# Substitutions in a minibinder against a NADAR family protein

The target is a bacterial NADAR family protein.

Target sequence: MQEVYYFQAQKFVGTPHADQIRQVKTPKDAARMGRERSRPLRPDWEQVKDDIMRKAVLRKFETHADIREELLSTGDELIVENAPGDYYWGCGADGSGKNMLGQILVEVREIVRLSNQQ

Starting binder sequence: MVYFPFFTLSKEEFEEMREFLKDPEKRKEFKEEMREEFADDFDDEDIEEFVEIMVSDDPEEAQAYFMDLWMVYSPEALRRLQRVMREFLRKFRS

Structure prediction before any mutation:
Amino acid sequence: MQEVYYFQAQKFVGTPHADQIRQVKTPKDAARMGRERSRPLRPDWEQVKDDIMRKAVLRKFETHADIREELLSTGDELIVENAPGDYYWGCGADGSGKNMLGQILVEVREIVRLSNQQ
Amino acid sequence: MVYFPFFTLSKEEFEEMREFLKDPEKRKEFKEEMREEFADDFDDEDIEEFVEIMVSDDPEEAQAYFMDLWMVYSPEALRRLQRVMREFLRKFRS
């Protein structure tokens, strides 16, 4: 689960908190540390978070053949992340969210498809 | 249009879950079902956190939490979570 440690630590680059996130025993603990509101995010987080997510997602699908095949099985369909309460990365409970993760998954699907054709 | 990683609730299902989980007896039963289905994926702290997020009115906290679920858990674990949630809804719908 290297991508979880990467994503969560990137929120706090240049601080001891980022180092602490990299040292915890489980990805779950890294994620909990990444959600701590008492620690300020890196100043440019809103500008880089999509690129950081894209790198984490690509790594996840490059690493795990079973989910890579599942992603490719979606063909050319739009992909929707339907997590309740997530209106930026997902579509939210009512479908009004930005679905940025779904959009990244479509991009990663194409990257993976082209790599498999080589 | 497809949903990935196959974790879907409609708006109505989400609101039903929230209302049922506010009831202490239904919450207790949901936690027991989670323990049975997710012994290797969710410990008691994880289950409590999930329930608190479901009943929370804090959209920023919920957004961060659900994004982390996708990153931390396999698609198979998330599909099991969806099954538990839908069985719970079916059990308590009148």

All structures and binding effects here are computed, and none has been measured.

## Helix 4 and the N-terminal loop

The thing to know about D68H+Y73W is that it is predicted to weaken the interaction with the target greatly. In the template, the best design so far, binder D68 hydrogen-bonds to target Q8, lies against A31 and forms a salt bridge with R35, while binder Y73 only grazes target K28 and K60. The mutant cannot be placed reliably. Losing the negative charge is a plausible cause, though the bulky tryptophan may contribute.

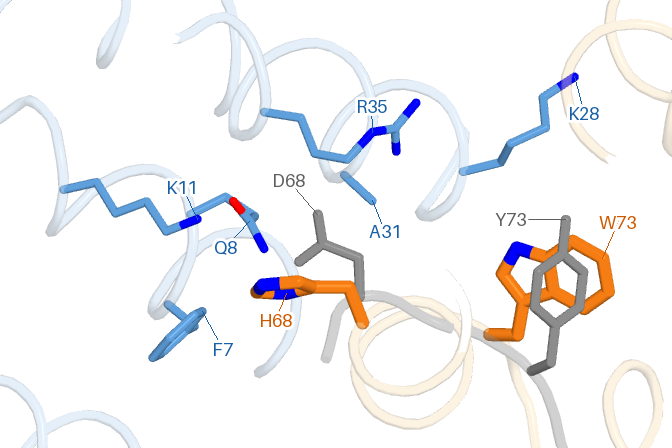
D68H+Y73W near target Q8, K28, A31 and R35, with old side chains in gray, new ones in orange and target residues in blue. The close-ups each come from a single predicted structure, whose polar contacts are dashed; the discussion ignores those that don't recur across predictions.

Following P5Y+M71F, the target is predicted to be bound about as well as by the template. Binder position 5 trades target E81 for F61. In helix 4, F71 keeps the methionine's contacts with target V4 and F7 and adds E3, M53 and A56, but binder W70 leaves target L101. The wider reach brings no net gain, so the template stays.

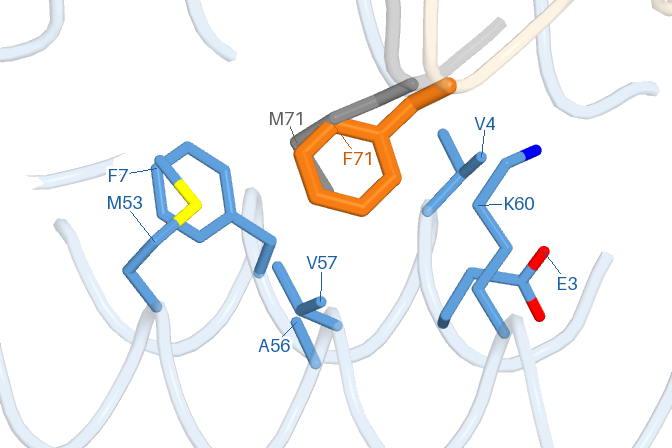
M71F among target E3, V4, F7, M53 and A56.

F6H+F7Y is likely neutral for binding, relative to the template. Binder F6 rests on target E70, which histidine only brushes, and binder F7 rests on target P84, whereas tyrosine finds no stable partner. Both loop contacts appear dispensable, and the template is unchanged.

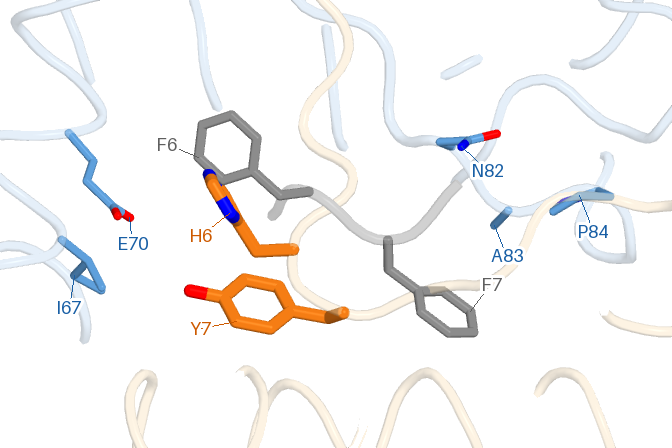
F6H+F7Y near target E70 and P84.

If you make Y65Q+D68L in this binder, predicted binding goes down. Binder Y65 and D68 both meet target R35 in the template, and the mutant has no dependable bound structure. Leucine can reproduce neither the salt bridge nor the hydrogen bond to target Q8. This again suggests a need for aspartate at 68, although the aromatic ring at 65 goes too.

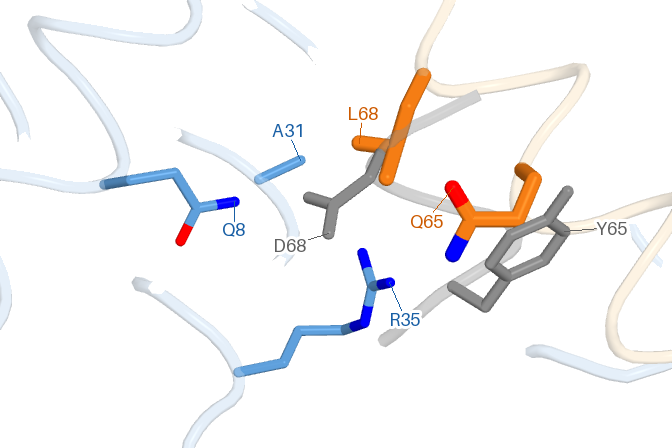
Y65Q+D68L beside target Q8, A31 and R35.

## Helix 1, helix 4 and their flanks

F14Y+A64D is expected to improve binding. Binder Y14, in helix 1, stays on target P84, and binder D64 stays against target R35. An acid should suit that arginine's surroundings, though no salt bridge appears. Elsewhere, binder M71 gains a backbone hydrogen bond to target K60, and binder T8 leaves target N82. Neither substitution can be credited alone, and both enter the template.

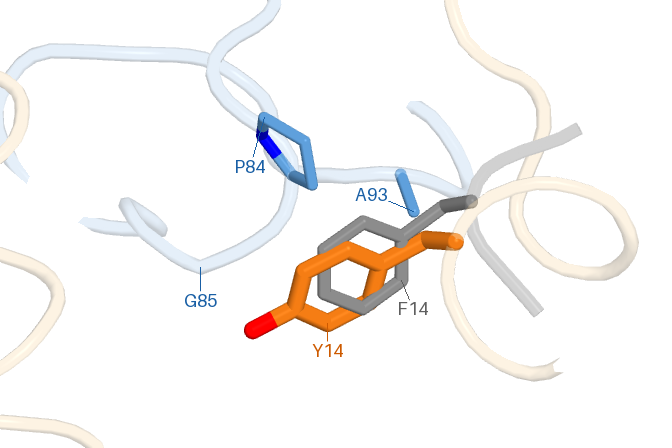
F14Y near target P84, G85 and A93.

The thing to know about M1Y+M71R is that it sharply weakens the modelled interaction. In the template, binder M1 touches target V80 and makes a backbone hydrogen bond to E77, while binder M71 sits on target E3, V4 and F7. The mutant has no trustworthy placement. A charge probably fits poorly on the largely nonpolar patch around position 71, but the tyrosine cannot be excluded as a cause.

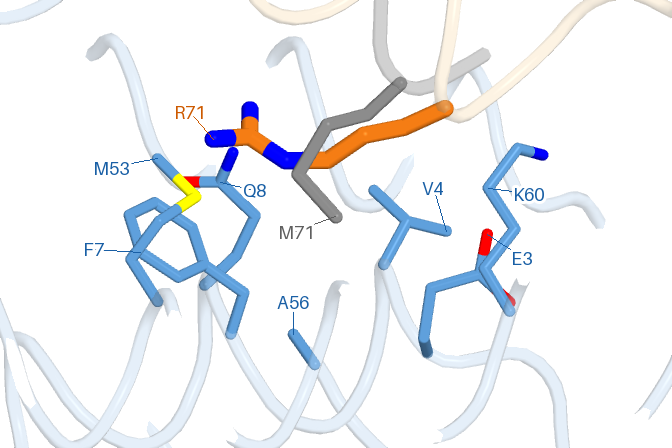
M71R among target E3, V4, F7 and K60.

Following E60Q+P75I, the target should be bound about as well as by the template, according to the predictions. Binder position 60 hardly reaches target R37, with or without its charge. In helix 5, binder I75 keeps the proline's contact with target I67 and adds E70. Both positions seem tolerant, and the template stands.

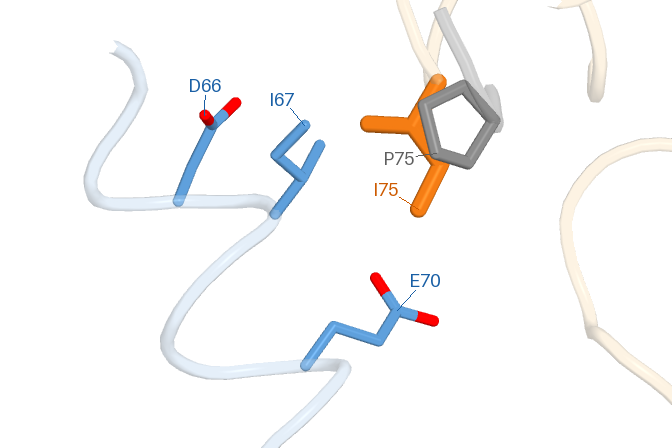
P75I beside target I67 and E70.

Y3D+V72I+Y73Q is likely beneficial for binding, relative to the template. Binder Y3 lies across target V80 and N82, whereas D3 hydrogen-bonds to N82. Binder I72 adds target P27 to the valine's contacts with V4 and K28, and binder Q73 only skims target K60. Binder P5, T8 and M71 also pick up target E81, N82 and M53, respectively. The hydrogen bond and fuller packing may each help, and all three substitutions are carried forward.

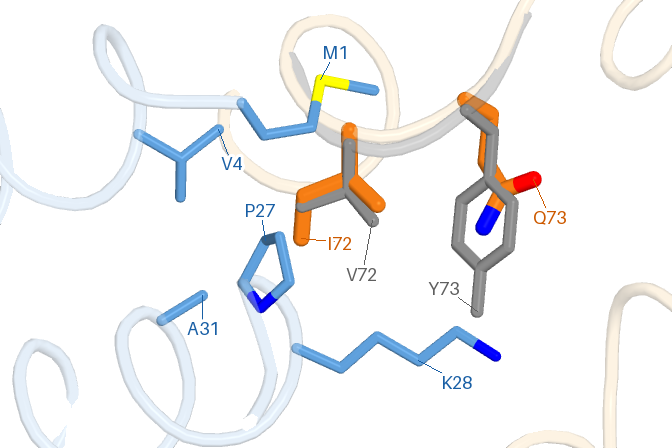
V72I+Y73Q near target V4, P27 and K28.

## Around the target's N82–D86 loop and R35

If you make A62H+F66T, computed binding goes down. In helix 4, binder H62 reaches target G85, where alanine has no lasting contact. Binder F66, however, covers target P84, and threonine only grazes D86. Aromatic rings pack well against proline, so losing this one may outweigh the new contact. Binder P5 and M71 also leave target E81 and A56, respectively.

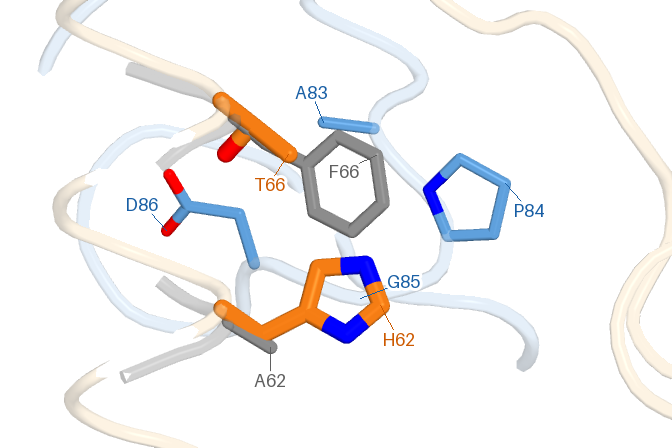
A62H+F66T beside target P84, G85 and D86.

D3T+F6H+Y65E is expected to weaken binding substantially. Binder T3 loses the hydrogen bond to target N82, binder H6 leaves target E70, and binder F4 slips off target T74 and I79. Binder E65 replaces packing on target R35 with a salt bridge, but binder D58 loses its own to target R37. Since F6H was tolerated earlier, suspicion falls on positions 3 and 65. A new salt bridge is no guarantee of a better design.

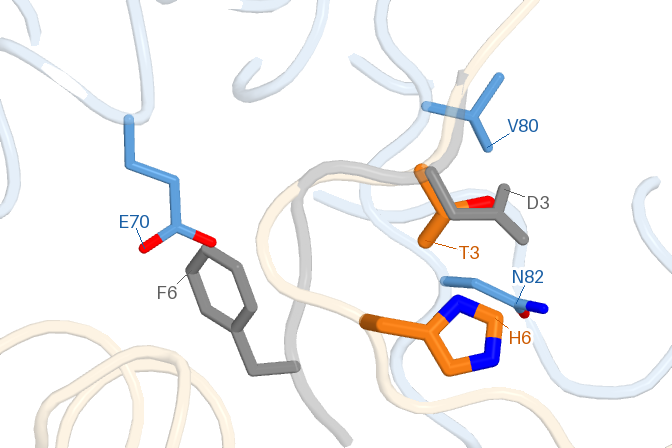
D3T+F6H near target E70, V80 and N82.

The thing to know about Y14L+E49Y is that the predicted interaction becomes far weaker. Binder L14 loses the tyrosine's hold on target P84. In helix 3, binder E49 forms salt bridges with target R32 and R35, while tyrosine scarcely meets R35. Binder D64 gains a salt bridge to target R37, but binder D3 loses its bond to target N82. Leaving the arginine pair without this acid is probably part of the cost.

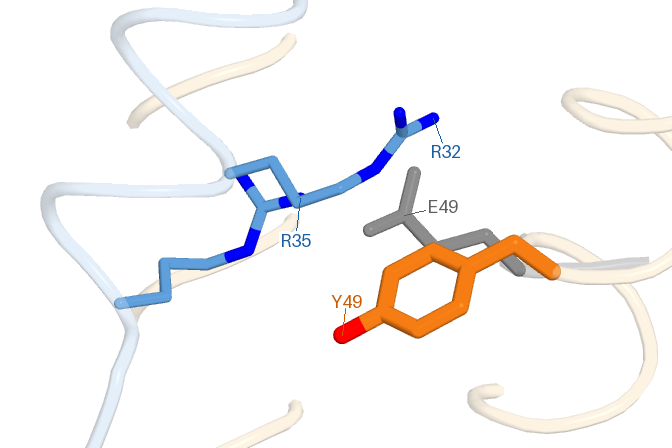
E49Y facing target R32 and R35.

Following E49Q+I72P, the target is predicted to be bound far worse than by the template. Binder Q49 has nearly the shape of glutamate but no charge, and its salt bridges to target R32 and R35 disappear. Binder P72 keeps target V4 while losing P27 and K28, and proline may also distort the end of helix 4. The result fits a need for an acid at 49 without isolating it.

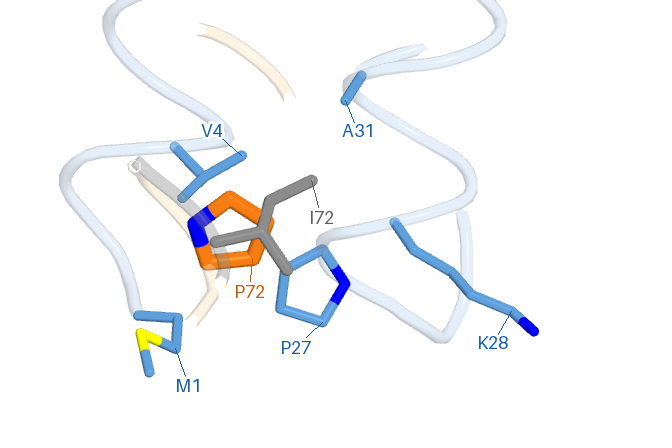
I72P near target V4, P27 and K28.

## The contact face of helix 4

Y65V+M67Y+W70E is likely very detrimental to binding, relative to the template. Binder W70 nestles among target V57, K60, F61, L101 and L105, binder M67 meets target M53, W89 and L101, and binder Y65 leans on target R35. No reliable complex emerges for the mutant. Placing glutamate in the tryptophan's hydrophobic pocket is the most obvious liability, though the other substitutions may add to it.

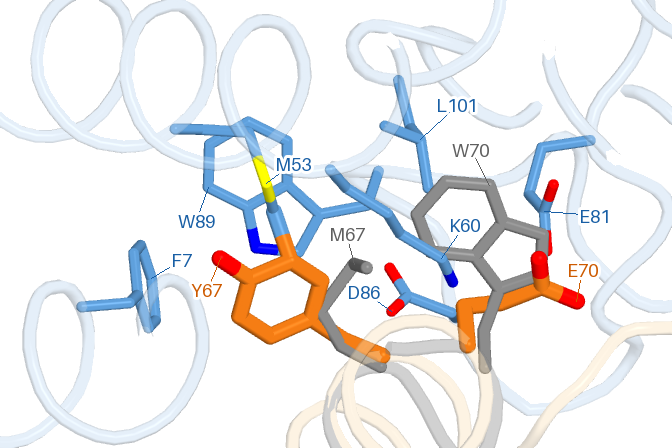
M67Y+W70E among target M53, K60, W89 and L101.

If you make D46E+Y65Q+I72D, predicted binding drops steeply. Binder E46 keeps a salt bridge to target K28 but exchanges R32 for R35, and binder Q65 leaves target R35. Binder D72 abandons target V4, P27 and K28 for Q8, A31 and R35, the usual partners of binder D68, which now pairs with target K11. This suggests that helix 4 shifts when its nonpolar contact becomes charged.

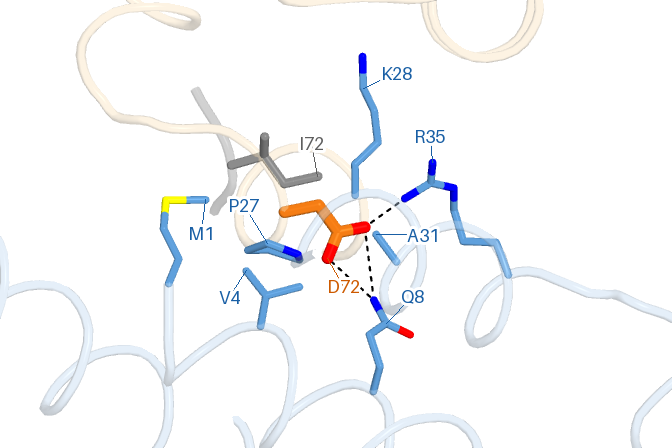
I72D near target V4, Q8, P27, K28, A31 and R35.

## The N-terminal loop and helix 4 along the target's loop

F6G+T8F is expected to improve binding greatly. Binder G6 gives up target E70, while binder F8 spreads over target E81, N82 and A83, where threonine reaches only N82. Binder Q63 and M67 gain target G85 and D86, respectively. The gain comes even though binder F4 leaves target I79 and L105 and binder D3 approaches the like charge of target E81. Glycine's flexibility may let the new ring settle, but the two effects are not separated. Both substitutions join the template.

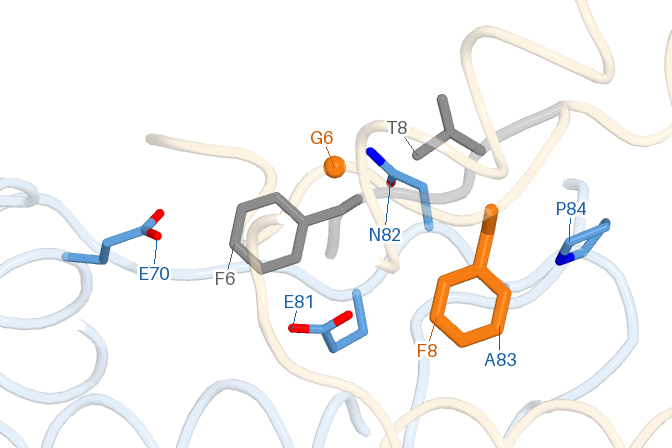
F6G+T8F near target E70, E81, N82 and A83.

The thing to know about L9V+Q63D is that it markedly weakens the computed interaction. Binder position 9 is marginal with either side chain. Binder Q63 rests on target G85, whereas D63 lies against target D86, where the two acids may repel. Binder D3 also loses its hydrogen bond to target N82, and binder F4 leaves target T74.

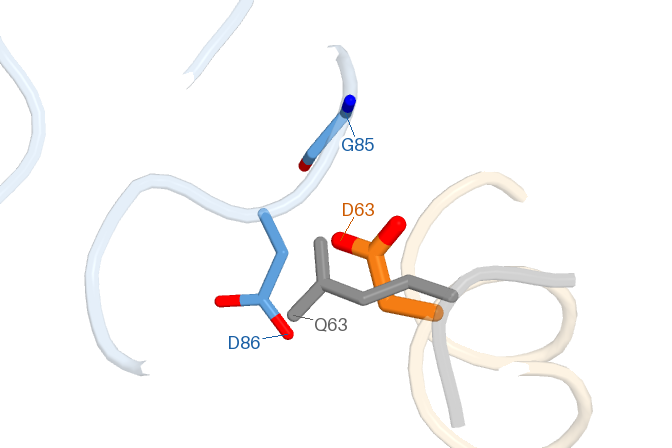
Q63D beside target G85 and D86.

Following F8Y+E61K, the target is predicted to be bound much less well than by the template. Binder Y8 retains target N82 but loses E81 and A83, and binder V2 and F4 leave target I79 and T74, respectively. Binder position 61 stays at the fringe of target R37, now with a like charge. The added hydroxyl may unseat the ring, or the charge reversal may act at a distance.

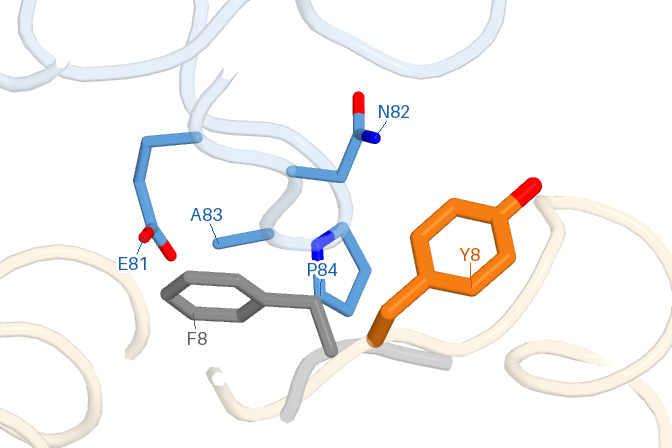
F8Y near target E81, N82 and A83.

M71L+I72V is likely neutral for binding, relative to the template. Binder L71 keeps target E3 and the backbone hydrogen bond to K60, and packs against V4 and F7 in place of A56. Binder V72 retains only target V4. Both positions seem to accept similar nonpolar residues, which cautions against crediting the earlier gain to I72. The template is retained.

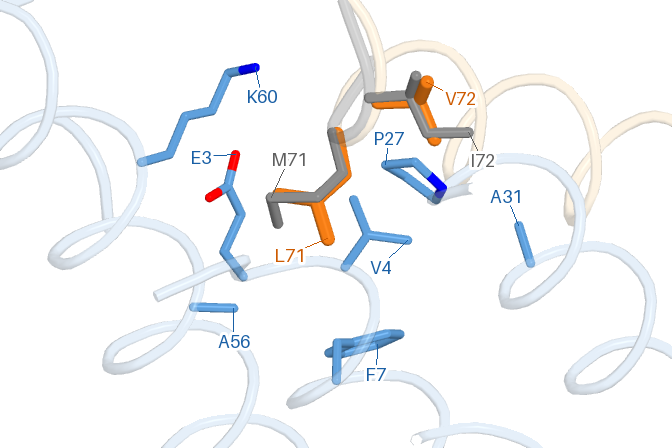
M71L+I72V among target E3, V4, F7, P27 and K60.

## What the target wants from a binder

The best design overall carries Y3D+F6G+T8F+F14Y+A64D+V72I+Y73Q. It is predicted to bind far better than the starting binder, with a confidently modelled interface.

Final binder sequence: MVDFPGFFLSKEEYEEMREFLKDPEKRKEFKEEMREEFADDFDDEDIEEFVEIMVSDDPEEAQDYFMDLWMIQSPEALRRLQRVMREFLRKFRS

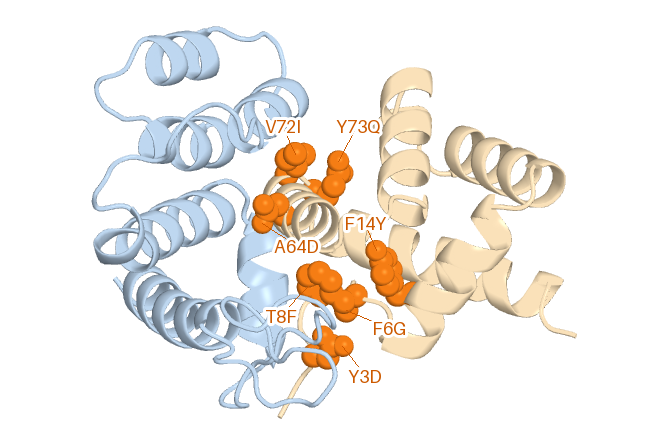
The final complex, with the target in pale blue, the binder in pale orange and side chains that differ from the start as orange spheres.

The predictions favor a nonpolar face on helix 4, with binder W70 against target V57, L101 and L105, and binder M67 on target W89. Binder position 71 accepts methionine, leucine or phenylalanine, and 72 accepts isoleucine or valine. They also favor acids at binder 46, 49, 58 and 68, facing target K28, R32, R35 and R37, with D64 and Y65 against R35.

In the N-terminal loop, binder V2 and F4, neither of them varied, pair with the target's backbone at L78 and V80. Here the favored combination is D3 bonded to target N82, glycine at 6, and phenylalanine at 8 lying over target E81 to A83.

The predictions argue against charges at binder 70 to 72, proline at 72, an acid at 63, and removing the acids at 49 and 68 or the aromatic rings at 14, 65 and 66. Every mutant combines substitutions, so these preferences for single positions remain inferences.